The target is a DUF2441 domain-containing protein from Bacillaceae: MVDYFHVSNEVLESGRMLECKYGKVILNERYYSDSDHYHNQYLREIIFEEVRKSNFADKPSRLKSIYLFDEIRLALKYRNDLKKKYIYTVRIEDGSKLLRTDMNLINLSVGKSIDEIRSLASRYFSDCKKTDNTEVICEGSVSIENRMHIVEAYGMLFLLYSNG

The starting design is an 86-residue minibinder: GEREAKFDLIDNPRASEEQRRAIIREAREYADGFLRRGYSVTVTVFASAGEAALMARLVREELSGVFVRVVDDRGNVREFRVPPRN

Here is the predicted structure of the unmutated complex.
């Protein structure tokens, strides 16, 4: 069985169904107010979805997905890099669409032409080798199992998966 | 039994041996609590290849009644059981 992890600043109770917050933010017209950053982010995501619809229709949409990790070390790296608070284990219902892919392909889109972004999107929706930037996106029902208990001292960590 | 508690312990090679023992002793307190409640306990240790043997020794010395997996950054896995203390 593969364990899946969700990283969030939110306190989420066991049994809570996760919402596709990223896609809601991207598609919310109010967030395109006056920032080149948000406008470029929107453009990237529309191009990625166009490529998906055209050539990878069986893959989950980033706009409809919950964002996960399939290794604890990757969840920890993301939490540290993005200064997030919590890591959760989750349950994914059968029949959900899953894609393991490379988050760096998103980051590489900065400053690229539309054709270059289309090429990155094709790589993103293809089968990627695992890297230190691997993510799993899931279009389907994802619920919180447990919040991980994390103790940090001396640059070391211990993590408890089970709620006793 | 069917009840299982899982711990991950992630090493810092820059930590002193005493600092490593301190966090391992803290993990032991949690593990002992689960063992008293009838859980089986597995501790997975992540360490560099150069530190894996040291971490295995420290965990063997400090923990009690748990199953241990030591995973290094080259993919090697060492597994052993630490017997309960009397």
């Amino acid at each position: 069985m593969v364990d899946y992890f969700h990283v969030s600043n939110e306190v989420l109770e066991s049994g809570r169904m996760l919402e596709c917050k990223y896609g809601k933010v991207i598609l919310n017209e109010r967030y395109y107010s006056d920032s080149d950053h948000y406008h470029n982010q929107y453009l990237r995501e529309i191009i990625f979805e166009e490529v998906r619809k055209s050539n990878f229709a069986d893959k989950p949409s980033r706009l409809k997905s919950i964002y996960l990790f399939d290794e604890i070390r990757l969840a920890l790296k993301y939490r540290n890099d993005l200064k997030k608070k919590y890591i959760y284990t989750v349950r994914i219902e059968d029949g959900s669409k899953l894609l393991r892919t490379d988050m760096n392909l998103i980051n590489l889109s900065v400053g690229k032409s539309i054709d270059e972004i289309r090429s990155l999107a094709s790589r993103y929706f293809s089968d990627c080798k695992k890297t230190d930037n691997t993510e799993v996106i899931c279009e389907g029902s994802v619920s919180i199992e447990n919040r991980m208990h994390i103790v940090e001292a001396y640059g070391m960590l211990f993590l408890l998966y089970s709620n006793g | 039994g069917e009840r299982e508690a899982k711990f991950d312990l992630i090493d810092n090679p820059r930590a002193s041996e005493e600092q490593r023992r301190a966090i391992i002793r803290e993990a032991r307190e949690y593990a002992d609590g689960f063992l008293r409640r009838g859980y089986s306990v597995t501790v997975t240790v992540f360490a560099s290849a150069g530190e894996a043997a040291l971490m295995a020794r420290l965990v063997r010395e400090e923990l009690s009644g748990v199953f241990v997996r030591v995973v290094d950054d080259r993919g090697n896995v060492r597994e052993f059981r630490v017997p309960p203390r009397n």

The site centers on a strand near the target's C-terminus. The binder's first strand lies alongside it, with K6, D8 and I10 making backbone hydrogen bonds to target Y161, L159 and L157. The binder's first helix covers target Y154, M156, F158 and L160.

All structures and binding outcomes here are computed predictions, with nothing measured by experiment. Each variant is built on and compared with the template, the best design so far.

## I23A

What happens when I23A shortens a side chain in the binder's first helix? The modelled interaction stays about as strong. Isoleucine touches target M156 and F158, while alanine reaches only M156. Other contacts shift in both directions, and bulk here appears dispensable. The starting design remains the template.

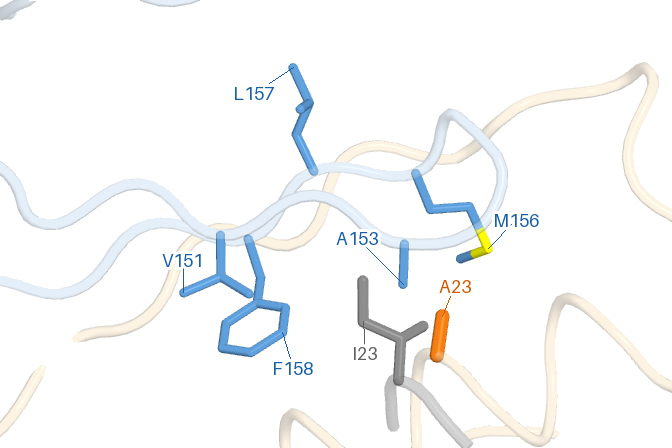
I23A near target M156 and F158, with the old side chain gray, the new one orange and target residues blue. In every panel, a dashed line is a polar contact in that particular model; a bond that most other predictions lack is treated as absent in the text.

## K6R

Does K6R, exchanging one positive residue for another in the first strand, matter? It is predicted to stabilize the complex, and it enters the template. Both residues pair with the backbone of target Y161 and rest against that residue, so the contacts do not explain the gain.

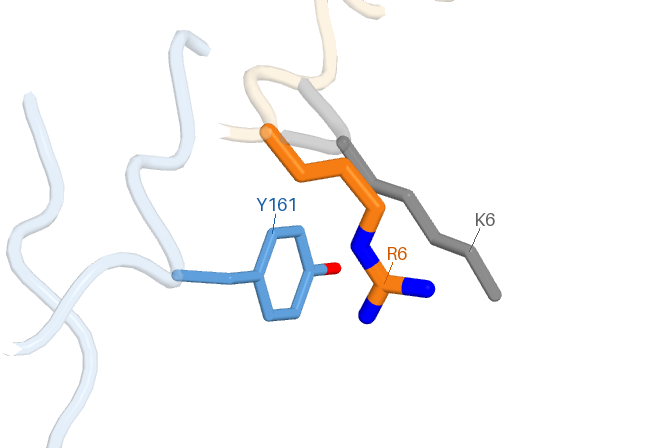
K6R beside target Y161.

## A15Y

How does the loop before the first helix respond to A15Y? The modelled interaction gets far weaker, and the mutation is dropped. Alanine sits against target M156, but with tyrosine the binder cannot be placed reliably. Perhaps the ring is too large for a space that suits a methyl group.

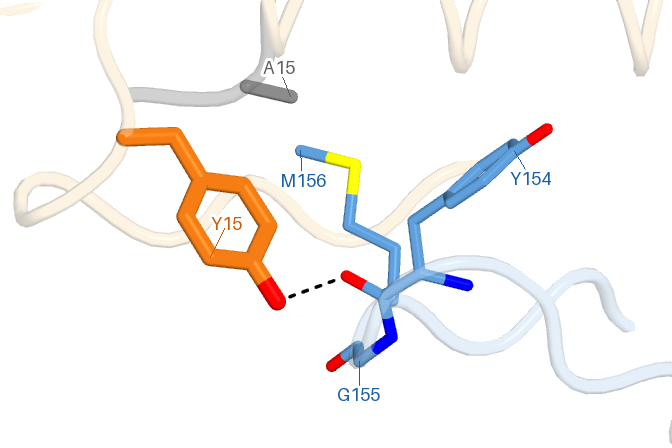
A15Y with target Y154, G155 and M156.

## Q19L

What about Q19L, which makes a polar position in the first helix hydrophobic? This is predicted to destabilize the complex greatly, so glutamine stays. Glutamine lies against target Y154, whereas the leucine variant yields no trustworthy arrangement to inspect. The position may need a polar side chain.

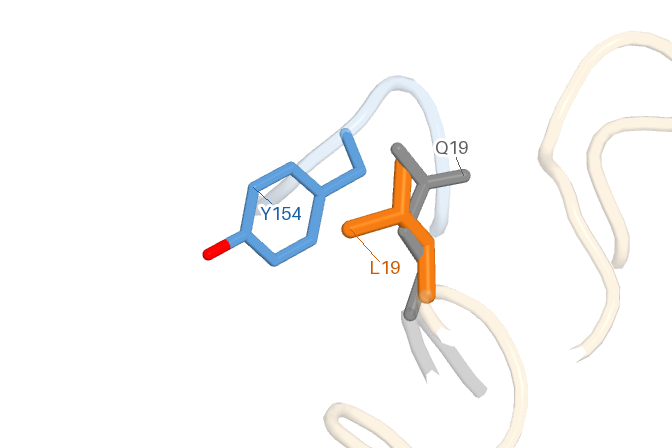
Q19L next to target Y154.

## L9F

What does an aromatic ring, introduced by L9F, do in the first strand? It weakens the modelled interaction and is not kept. Leucine and phenylalanine both meet target F158, and the variant even adds contacts elsewhere, including a backbone hydrogen bond from binder E4 to target N163. None of this accounts for the loss.

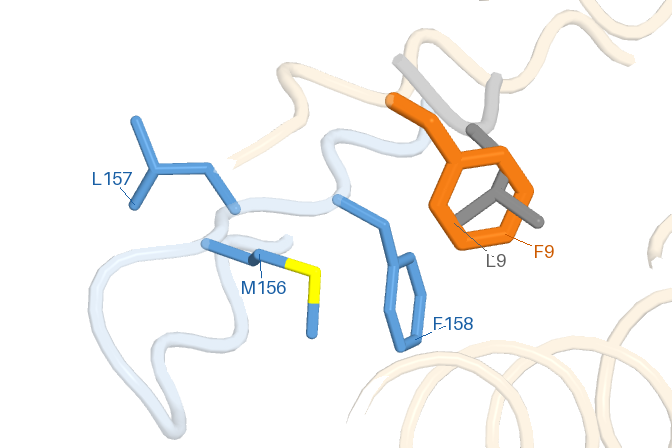
L9F with target M156, L157 and F158.

## Q19E

Back in the helix, what follows from the negative charge of Q19E? Predicted stability hardly moves, and the template stands. Glutamate has nearly glutamine's shape and still leans on target Y154. Set beside the leucine result, this suggests that polarity or shape matters here more than charge.

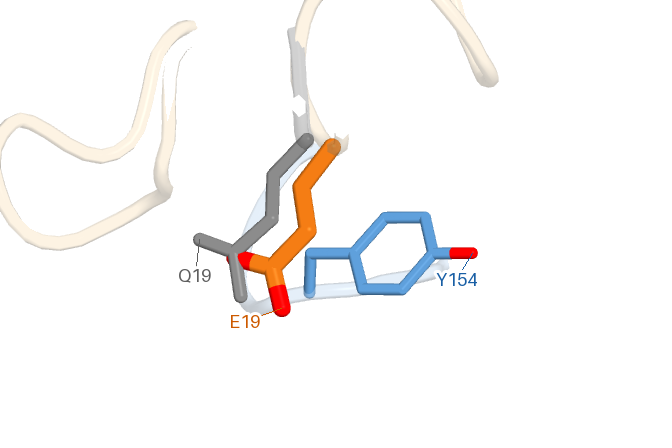
Q19E beside target Y154.

## I23M

Suppose I23M puts a longer, more flexible side chain in the helix: what changes? The modelled interaction is about as strong as before, and isoleucine stays. Methionine keeps isoleucine's contacts with target M156, L157 and F158 and extends to V151 and E152. Three differently shaped residues now perform alike here, so touching more of the target need not help.

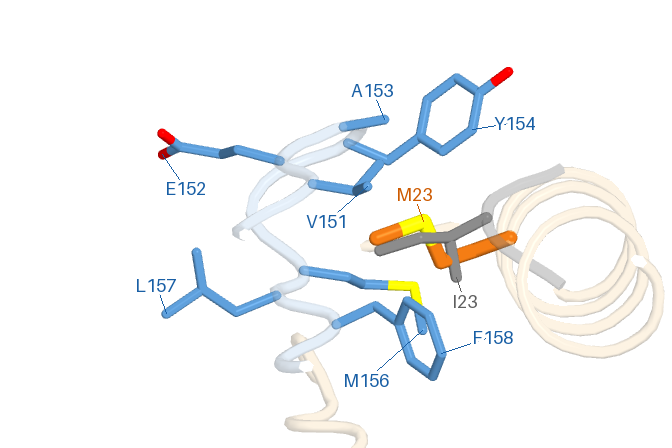
I23M among target V151, E152, M156, L157 and F158.

## A22R

And one position earlier, how does A22R fare? It is predicted neither to stabilize nor to destabilize the complex appreciably, and is left behind. Alanine only grazes target Y154, while arginine settles against it. Binder I23 meanwhile loses touch with target L157, which may offset any benefit.

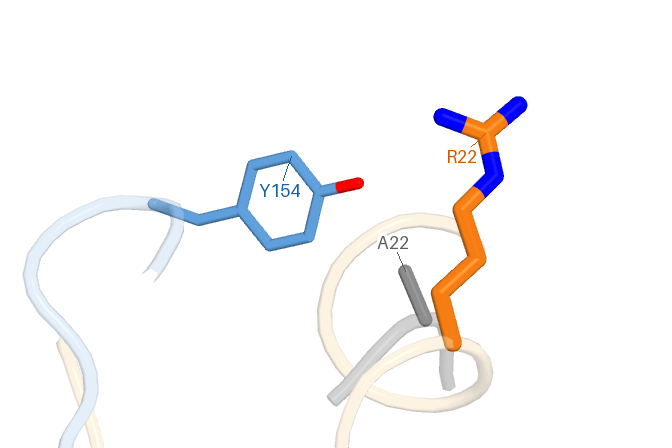
A22R next to target Y154.

## D8F

What comes of trading an acid for a ring in the first strand, with D8F? The modelled interaction gets stronger, and D8F joins K6R in the template. Aspartate's hydrogen bond to target Y161 disappears, but backbone pairing with target L159 survives. Phenylalanine still touches target Y161 and newly reaches I72 and M148, a largely hydrophobic patch that probably suits a ring better than a charge. Elsewhere, binder E4 pairs with target N163 and binder I10 meets target L76, while binder F7 and L9 ease away from target F158.

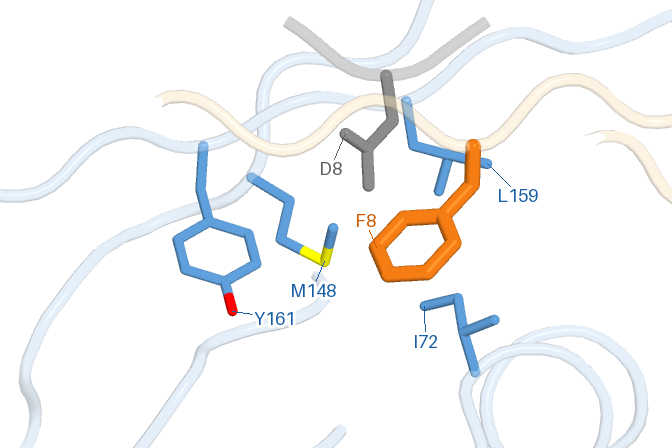
D8F among target I72, M148, L159 and Y161.

## L9K

Next door, what is the effect of a positive charge from L9K? The prediction is a greatly destabilized complex, so leucine remains. In this template either residue only brushes target M156, L157 and F158, leaving no clear explanation in the contacts. One possibility is that lysine pays heavily for shedding water near these hydrophobic residues.

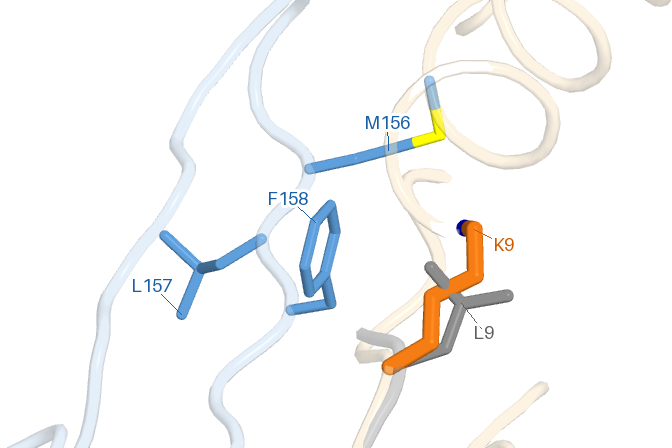
L9K with target M156, L157 and F158.

## Y39V

Does Y39V, in the loop after the first helix, make a difference? Very little in predicted strength, and the template is unchanged. Tyrosine rests on target S162 and hydrogen-bonds to the backbone of target G164, whereas valine makes no lasting contact. These interactions may be dispensable, or offset as binder A5 meets target S162 and binder F7 regains target F158.

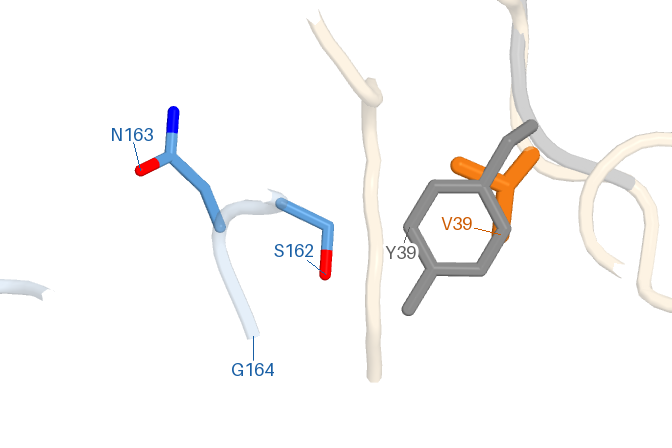
Y39V near target S162, N163 and G164.

## F7I

What if F7I replaces a ring in the first strand with a branched side chain? The modelled interaction holds steady, and phenylalanine stays. The ring lies against target L160, while isoleucine lies against target F158. One hydrophobic contact seems to substitute for the other.

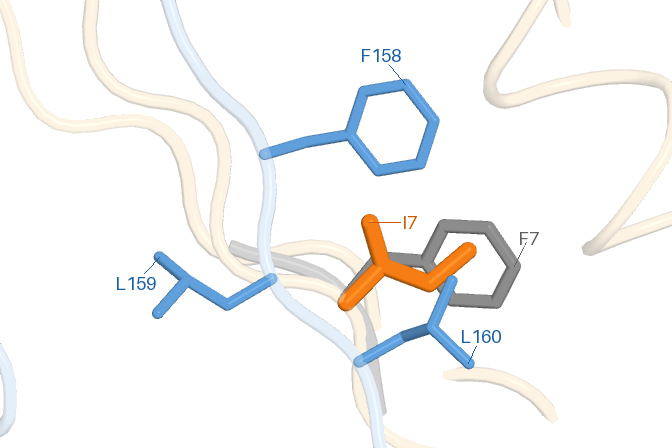
F7I with target F158, L159 and L160.

## L9F alongside F8

How does L9F behave now that the template carries D8F? This time predicted stability is essentially unchanged, and the mutation is again not adopted. Where leucine only skims the target, phenylalanine engages target F158, and binder F7 and M55 gain contacts with target F158 and M156, respectively. The earlier penalty apparently depends on the surrounding sequence.

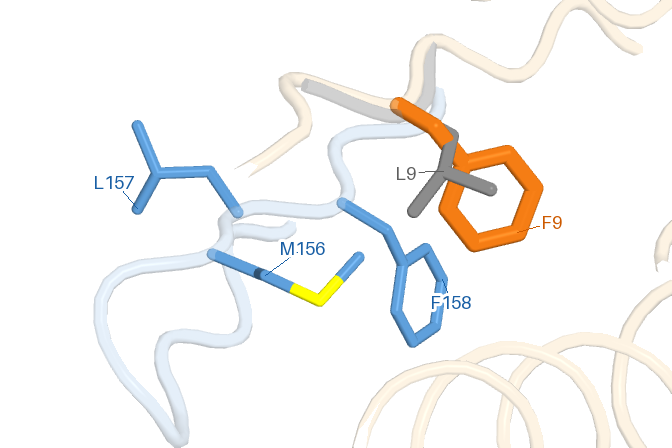
L9F near target M156, L157 and F158.

## I10F with I23A

What do I10F in the first strand and I23A in the first helix do together? The modelled interaction gets far stronger, and both enter the template. Binder I10 touches target L76 and L157; the new ring touches target R73, L76 and L159 while preserving the backbone bond to L157. Binder A23 gives up target L157 and F158, keeps M156 and gains Y154. Nearby, binder N12 moves its hydrogen bond from the backbone of target Y154 to that of G155.

Since I23A alone changes little in the starting design, the ring is the likelier contributor. However, I10F is never tested alone, and the two mutations may cooperate.

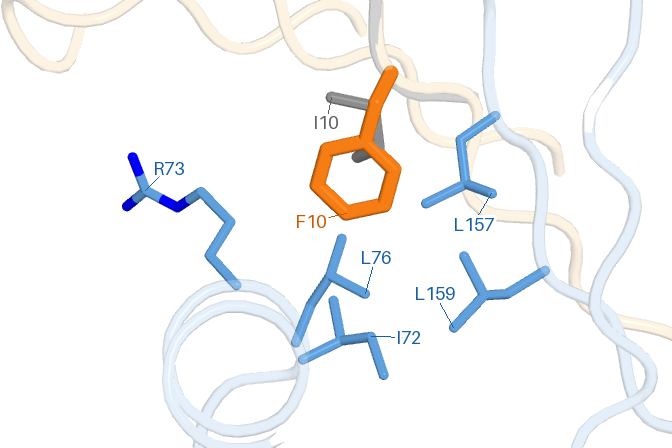
I10F among target R73, L76, L157 and L159.

## F7V

Where does valine, common in strands, take the design in F7V? It is predicted to destabilize the complex severely and is discarded. Phenylalanine sits against target L160, but valine scarcely reaches target F158, L159 or L160. Isoleucine's tolerance, though on an earlier template, suggests a need for hydrophobic reach more than for a ring.

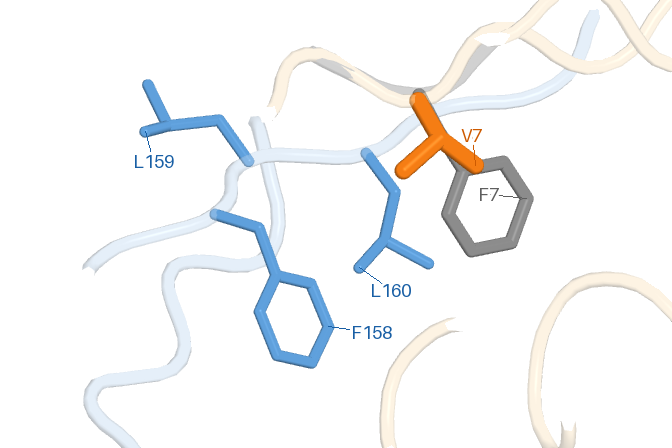
F7V with target F158, L159 and L160.

## E4L

What results when E4L removes a charge near the start of the first strand? The modelled interaction is much the same, so glutamate stays. Both residues pair with the backbone of target N163, and the variant adds hydrogen bonds to that residue from the backbones of binder L4 and E2. A contact made through the main chain plausibly depends little on the side chain.

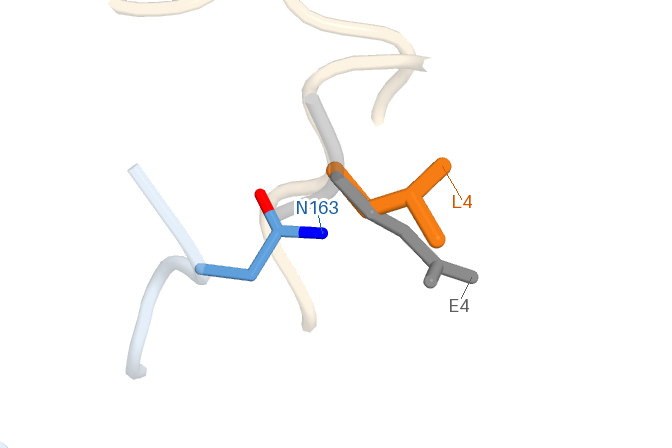
E4L beside target N163.

## F8V

How does the middle of that strand take F8V? The modelled interaction becomes much weaker, and the template keeps phenylalanine. Valine retains the backbone bond to target L159 and contact with target I72, but loses the ring's packing against target M148, L159 and Y161. Binder F46 also parts from target I72. With aspartate and valine both trailing phenylalanine, this patch seems to call for size as well as hydrophobicity.

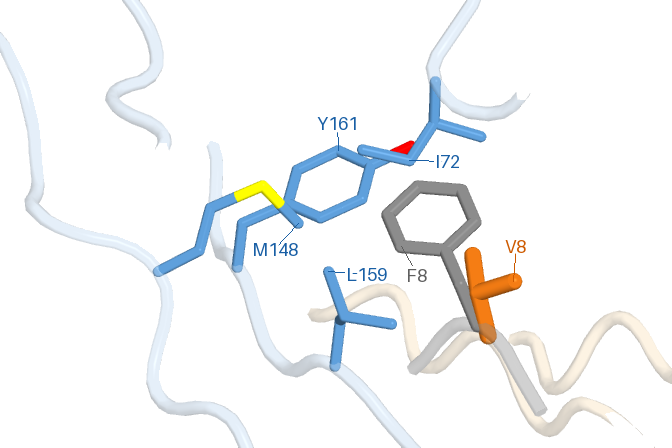
F8V among target I72, M148, L159 and Y161.

## What the target wants

The best design carries K6R, D8F, I10F and I23A, and its modelled interaction is far stronger than the starting design's, with a confidently predicted interface.

Its sequence is: GEREARFFLFDNPRASEEQRRAAIREAREYADGFLRRGYSVTVTVFASAGEAALMARLVREELSGVFVRVVDDRGNVREFRVPPRN

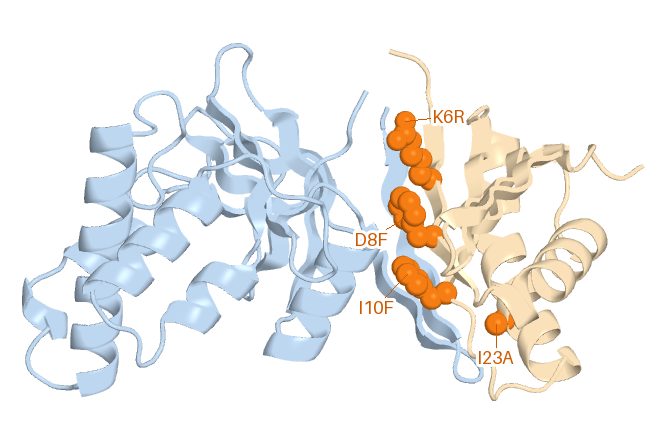
The final complex, with the target pale blue, the binder pale orange and side chains that differ from the start as orange spheres.

The predictions favor a binder strand that pairs through positions 4, 6, 8 and 10 with the backbone of target N163, Y161, L159 and L157. They favor large aromatic side chains along it: binder F8 against target I72, M148, L159 and Y161, and binder F10, in combination with A23, against target R73, L76 and L159. Arginine is preferred to lysine at binder position 6, and in the final model it forms a salt bridge with target D3.

On the other face of the paired strands, binder positions 7 and 9 suit substantial hydrophobic residues, with phenylalanine and leucine the most consistent choices. Together with binder A23, A27, Y30 and F34 in the helix, they cover target M156, F158 and L160. Binder position 15 does better as alanine than as tyrosine, and position 19 as glutamine or glutamate than as leucine, while positions 4, 22, 23 and 39 tolerate the mutations tried. Besides that tyrosine and leucine, the predictions most strongly disfavor lysine at binder position 9 and shrinking position 7 or 8 to valine.